Tuning an antibody Fv against an Acidisoma monooxygenase

The target is the antibiotic biosynthesis monooxygenase from Acidisoma: MTKPIDILAVLPLRAGYENDIFAAAMRCALESRKEAGCLMYQPYRSQGDHPKLVFIERWHDESAIAFHENTPHFKAFIAFTEGKLANPPEILRLDEIA

The starting Fv, numbered sequentially along each chain: VH: EVQLVESGGGLVQPGGSLRLSCVASGFTIDDYDMNWVRQAPGKGLEWLSYIEGNGDRIYYADSVKGRFTISRDNAKNSMYLQMNSLRAEDTAVYYCVRRDVTEYTGSDIHQFGSWGQGTLVTVSS VL: DIVMTQSPLSLPVTPGEPASISCRSSQSLKSFYGSFLDWYLQKPGQSPQLLIYLASKRYSGVPDRFSGSGSGTDFTLKISRVEAEDVGVYYCMQNMIPYTFGQGTRLEIK

Here is the predicted structure of the unmutated complex.
């Protein structure tokens, strides 16, 4: 039986790019939610003065993540972030406790 | 040994309904995600539907969404496909397929490794 | 949906000679683990049987004369020496829901 995969992705942003990045993230999220293997895909902004972009995602399995990373909307988002991140993203693949 | 046996195929008129069954033996169906795949005469393979082992998640191909319903009865070690509003293009051999798992580099990788013999559905006036 | 395109669609082969079948996907199938591309054989009168998964991994019980290669969008199934029992239709399938198959390649003895 397949177990879903949860992802927490944290993208620190360079100052001045927040609104553009949040808009791009929502465009990517709208398309990502149409993928059959996407169970949840939600961008967040962290609270505070220097917000981070955070994605909370749930995928059917490993192949669903592979599908997503090969889509035009994912690739467009990655290209859009070029030069706009303060640090490399932190990506956590998570197993649900119980 | 793993066996999947489909039944319930036959001749049906357009607009009609038919219910296919798949009975599993040699394993407990509860532990496996199950699928239906069809093959029109002389044509290629088409994936139709997917049901998770506990029944929580279900997927359909666009070609059958809204007309076909996959279900399972784990107590009977069985899976079903209810086909409504049948069309001539639904004429095919229908296969029950188990989604097998292989561990690779610490992750579960899945394959359509176990297939039944198929049951023929003919939709014709 | 990801479109899978096979070539050739018909492949006559002399027994003992090699065979090669190509499969191309409309979108990359690449992942950390390999490419999500599987190969199936359907012998005459039989249901499909899995040969290769993750583009290159032989499924249990599959003879070592079958090998798969390729990554991303371009994939190849090779049979090093064709035997009479290898006759049938070969399908590639991309293994990311919603799953789609190639049109099939009919391998036959000439």

All structures and outcomes here come from computation, not from experiment.

1. The first candidate, VH Tyr59Gln, hurts predicted binding badly. In the starting design, our baseline, this CDR-H2 tyrosine rests against target Ala36 and His60 and hydrogen-bonds to the histidine. The variant cannot be placed reliably, suggesting that the ring matters in these surroundings.

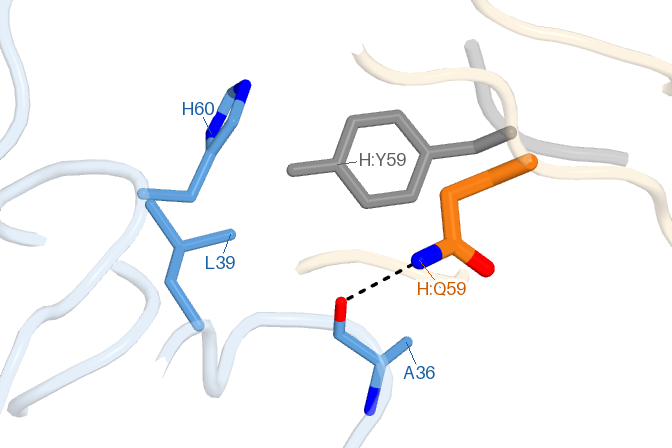
VH Tyr59Gln, with the old side chain gray, the new one orange, and target Ala36, Leu39 and His60 blue. Throughout, dashed lines are the polar contacts of just the one model drawn; the text goes by what most predictions agree on, which may be fewer bonds.

2. Next is VL Met96Leu/Ile97Lys, whose modelled binding is far weaker than the baseline's. In CDR-L3, the methionine covers target Ser63, Ala66 and Phe67, while the isoleucine meets Ala36. No dependable binding mode emerges. Lysine may suit this largely nonpolar patch poorly, though either substitution could be responsible.

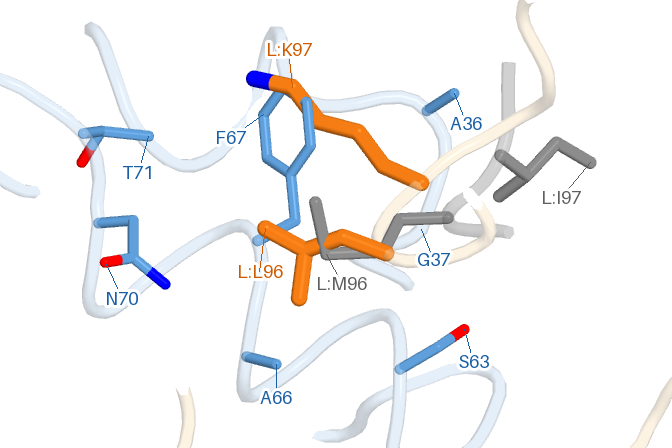
VL Met96Leu/Ile97Lys laid onto the baseline pose, near target Ala36, Ser63, Ala66 and Phe67.

3. VH Glu52Phe strengthens predicted binding and becomes the baseline. The CDR-H2 glutamate has no steady partner, whereas phenylalanine lies against target Pro4 and His60. Contact between these rings plausibly outweighs losses elsewhere, including the bonds from VH Arg99 to target Thr2 and Asp61.

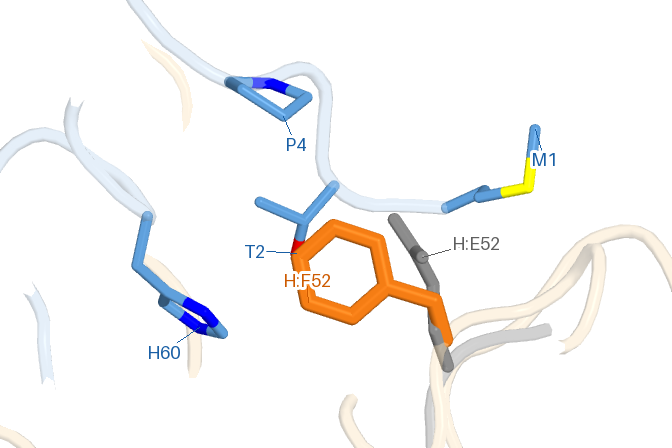
VH Glu52Phe with target Met1, Thr2, Pro4 and His60.

4. Computed binding for VH Ile29Val/Tyr59Gln/Ser107Arg with VL Ile97Leu seems stronger than the baseline's, and all four substitutions carry forward. In CDR-H3, VH Arg107 forms a salt bridge with target Glu62, which serine only grazed, although it also approaches the like-charged target Arg93. VL Leu97 keeps target Ala36 and adds His60, while VH position 29 still has no steady contact. VH Gln59 trades target His60 for a hydrogen bond to the Ala36 backbone. Harmful in the first candidate, it is evidently tolerated in this company, but no single substitution can take the credit.

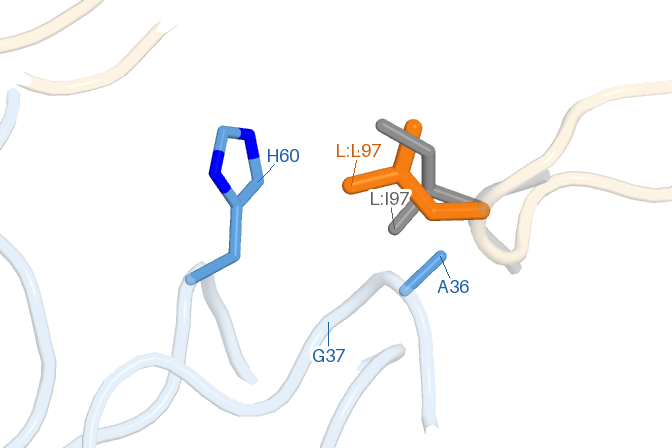
VL Ile97Leu with target Ala36, Gly37 and His60.

5. If VH His110Tyr and VL Phe36His are made, binding is expected to be poorer. The CDR-H3 tyrosine retains target Thr2 and Asp61 and adds hydrogen bonds to the Met1 and Lys3 backbone. However, VL His36 reaches only target Ser63, where phenylalanine also covered Glu62 and Ala66, and VH Phe52 loses contacts too. The lost packing may cost more than the new bonds return.

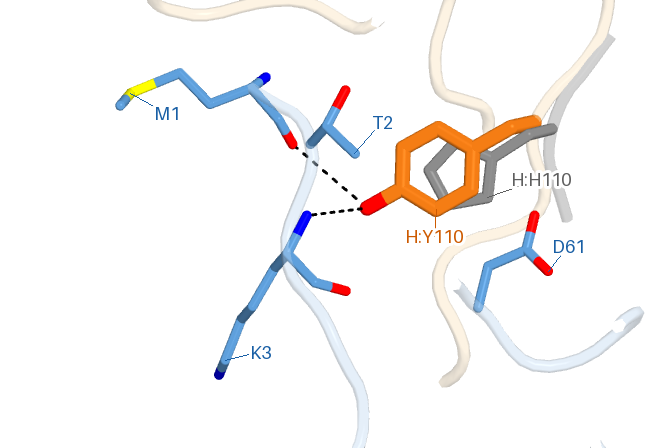
VH His110Tyr with target Met1, Thr2, Lys3 and Asp61.

6. Evaluating VL Ser31Arg shows a large drop in predicted binding. The CDR-L1 serine only brushes target Ala66, and the variant has no trustworthy pose. A long, charged side chain may not fit beside this helix, but the contacts do not establish that.

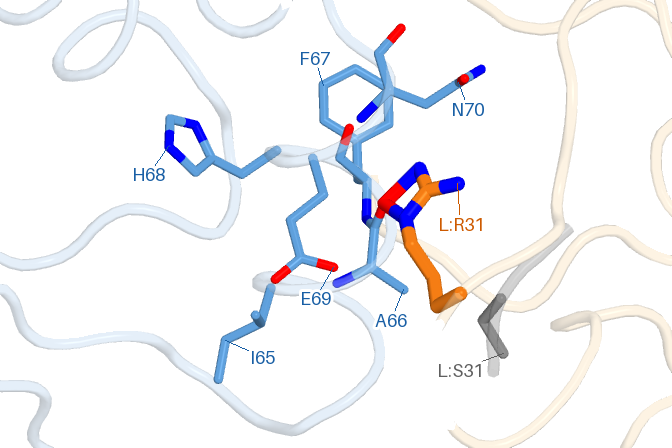
VL Ser31Arg beside target residues Ile65 through Asn70.

7. For VH Asn54Gly, modelled binding is about on par with the baseline, which stays. Neither residue at this CDR-H2 position holds a steady contact with the target, so there is probably little to lose.

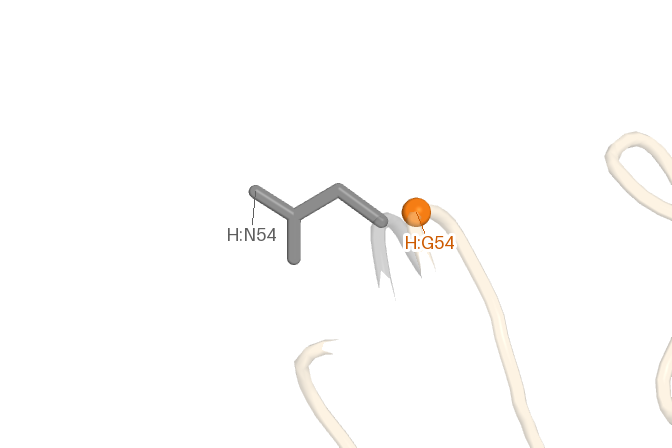
VH Asn54Gly, with no target residue near enough to draw.

8. VH Tyr32Phe/Phe52Ile with VL Ser28Lys/Leu97Tyr greatly weakens predicted binding. In the baseline, VH Tyr32 and VL Ser28 hardly reach the target, but VH Phe52 spans target Thr2, Lys3, Pro4 and His60, and VL Leu97 meets target Ala36 and His60. Reshaping those two packing residues is a plausible cause, though the variant yields no reliable structure to check.

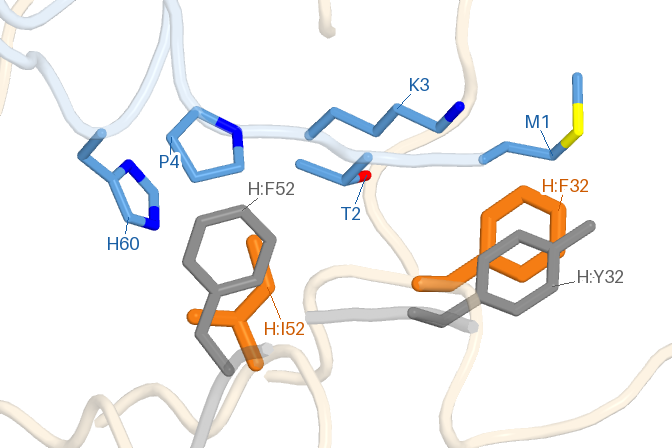
VH Tyr32Phe/Phe52Ile with target Met1 through Pro4 and His60.

9. Computed binding strength for VH Phe52Arg/Arg107Pro/Ile109Phe with VL Leu97Ala seems far below the baseline's. VH Arg52 keeps only target His60, proline gives up the salt bridge to target Glu62, and the short alanine no longer reaches target Ala36 or His60. VH Phe109 still meets target Glu62. The pose shifts, probably because several supports disappear together.

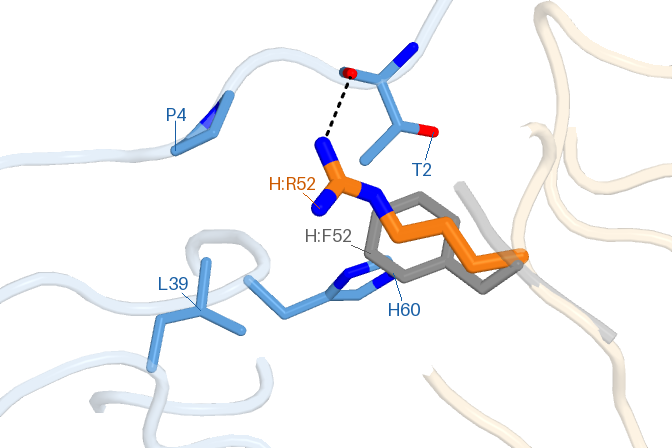
VH Phe52Arg, with the old binder laid onto the new pose, near target Thr2, Pro4, Leu39 and His60.

10. With VL Lys30Arg/Tyr33Phe/Leu97Phe/Tyr99Ser, binding is expected to be much poorer. VL Arg30 preserves its backbone's bond to target Asn70, but VL Phe33, lacking a hydroxyl, loses the hydrogen bond to target Glu62. VL Ser99 gives up faint contact with target His60 and Asp61, while VL Phe97 spreads onto target Gly37 and Ala64. These contacts do not clearly explain so large a drop.

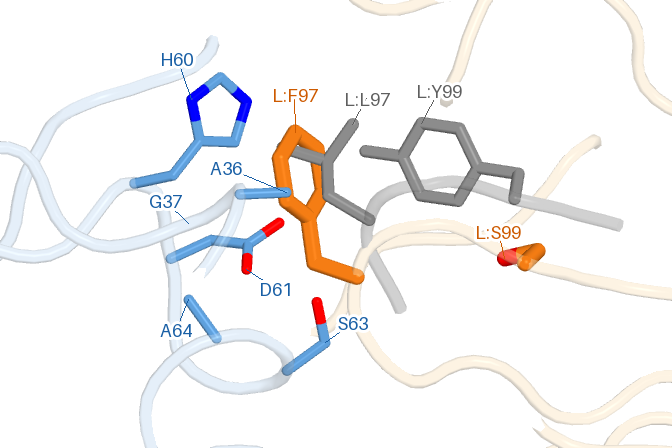
VL Leu97Phe/Tyr99Ser near target Ala36, Gly37, His60, Asp61 and Ala64.

11. VH Thr102Val neither helps nor hurts predicted binding appreciably, and is not kept. It swaps a hydroxyl for a methyl group in CDR-H3, with no lasting target contact before or after.

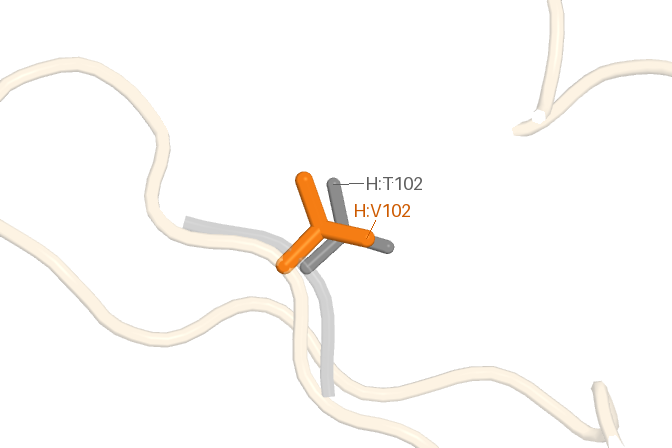
VH Thr102Val, with no target residue close enough to show.

12. The VH Ile109Phe candidate has modelled binding roughly level with the baseline, so isoleucine stays. Both CDR-H3 side chains lean on target Glu62, suggesting that either hydrophobic shape serves. VL Tyr33 loses its hold on the same glutamate without an evident net cost.

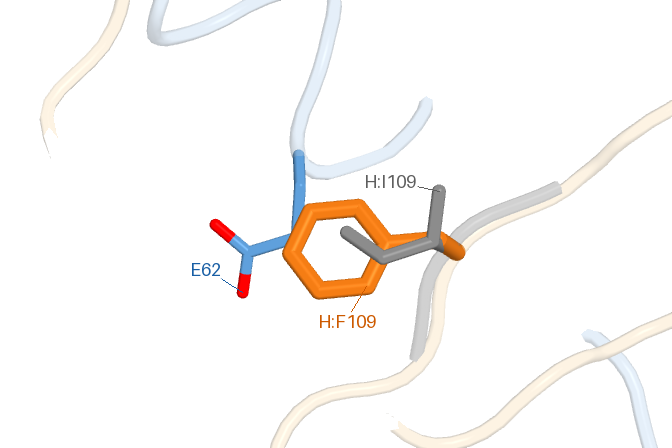
VH Ile109Phe with target Glu62.

13. VH Asp31Asn/Asp33Lys with VL Ser31Asp/Tyr99Pro sharply weakens predicted binding. In the baseline's CDR-H1, VH Asp31 pairs backbone to backbone with target Thr2, and VH Asp33 hydrogen-bonds to target His60. Both VL positions make only glancing contact. The variant finds no convincing pose; altered charges or a proline distorting CDR-L3 could each contribute.

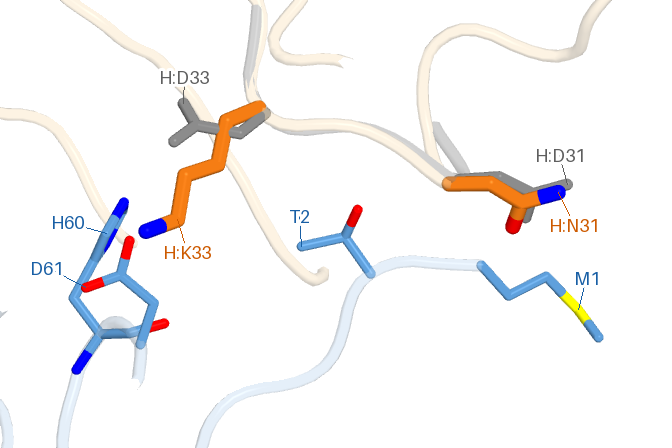
VH Asp31Asn/Asp33Lys laid onto the baseline pose, near target Met1, Thr2, His60 and Asp61.

14. Computed affinity for VH Asp31Gly/Tyr50Arg/Phe52Ile/Arg107Tyr seems much lower than the baseline's. Glycine keeps the backbone bond to target Thr2. VH Arg50 hydrogen-bonds to target His60 and gains a salt bridge to target Asp61, but VH Arg99 loses its own. Meanwhile, isoleucine touches only target Thr2, and tyrosine abandons target Glu62. Together, these losses probably outweigh the new bonds.

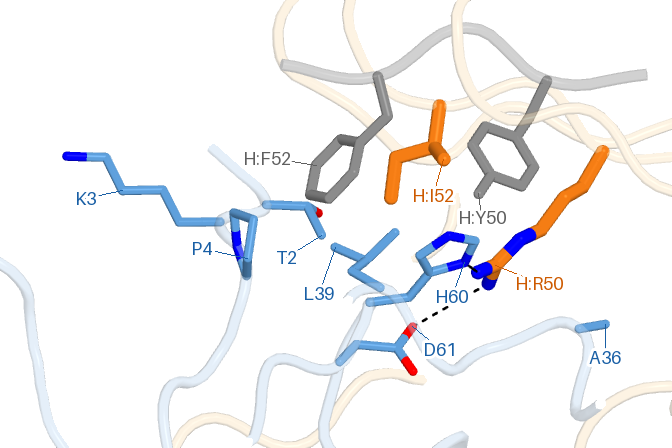
VH Tyr50Arg/Phe52Ile near target Thr2, Pro4, His60 and Asp61.

15. If VH Asp33Tyr and VL Phe32Ser are made, binding is expected to be better, and both are kept. Where aspartate offered a hydrogen bond to target His60, tyrosine settles against target Thr2 and His60 and bonds to the histidine's backbone. VH Phe52 now touches only target Thr2, so the new ring may take over part of its role. VL position 32 has no steady contact either way, making tyrosine the likelier contributor, though it is never tested alone.

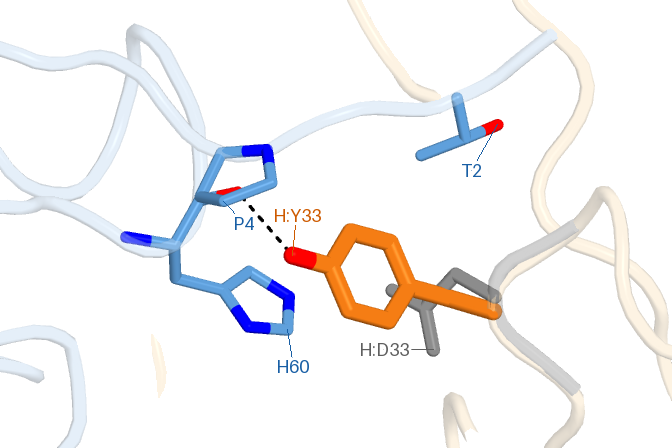
VH Asp33Tyr with target Thr2, Pro4 and His60.

The best design carries VH Ile29Val/Asp33Tyr/Glu52Phe/Tyr59Gln/Ser107Arg and VL Phe32Ser/Ile97Leu. Its interface is confidently modelled, and its predicted binding is far better than at the start: VH: EVQLVESGGGLVQPGGSLRLSCVASGFTVDDYYMNWVRQAPGKGLEWLSYIFGNGDRIQYADSVKGRFTISRDNAKNSMYLQMNSLRAEDTAVYYCVRRDVTEYTGRDIHQFGSWGQGTLVTVSS VL: DIVMTQSPLSLPVTPGEPASISCRSSQSLKSSYGSFLDWYLQKPGQSPQLLIYLASKRYSGVPDRFSGSGSGTDFTLKISRVEAEDVGVYYCMQNMLPYTFGQGTRLEIK

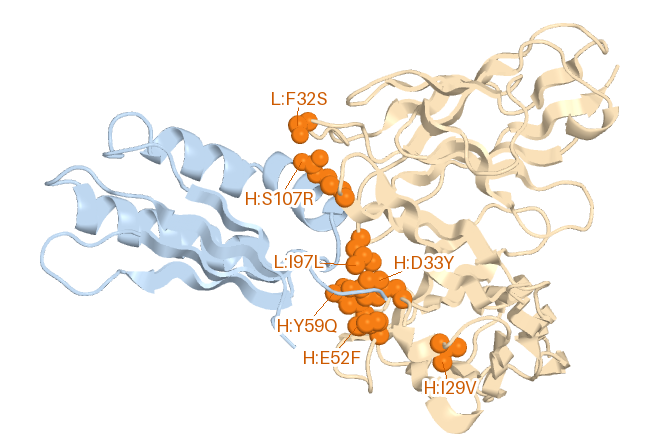
The final complex, with the target pale blue, the binder pale orange and substituted side chains as orange spheres.

The predictions favor aromatic side chains at VH 33, 50 and 52 around target Thr2 and His60, supported by the VH 31 backbone and VH His110. They favor VH Arg99 and Arg107 opposite the acidic target Asp61 and Glu62, with isoleucine or phenylalanine at VH 109. Along the target helix, they favor nonpolar cover from VL Phe36 and Met96, plus hydrogen bonds from VL 95 to target Ser63 and from VL 28 and 30 to target Asn70. VL Leu97 and VH Gln59 suit target Ala36, the glutamine only in combination with other changes. The predictions argue against arginine at VL 31, and against combinations that put charge at VL 97, thin the helix packing, or remove both the VH 52 ring and the salt bridge to target Glu62.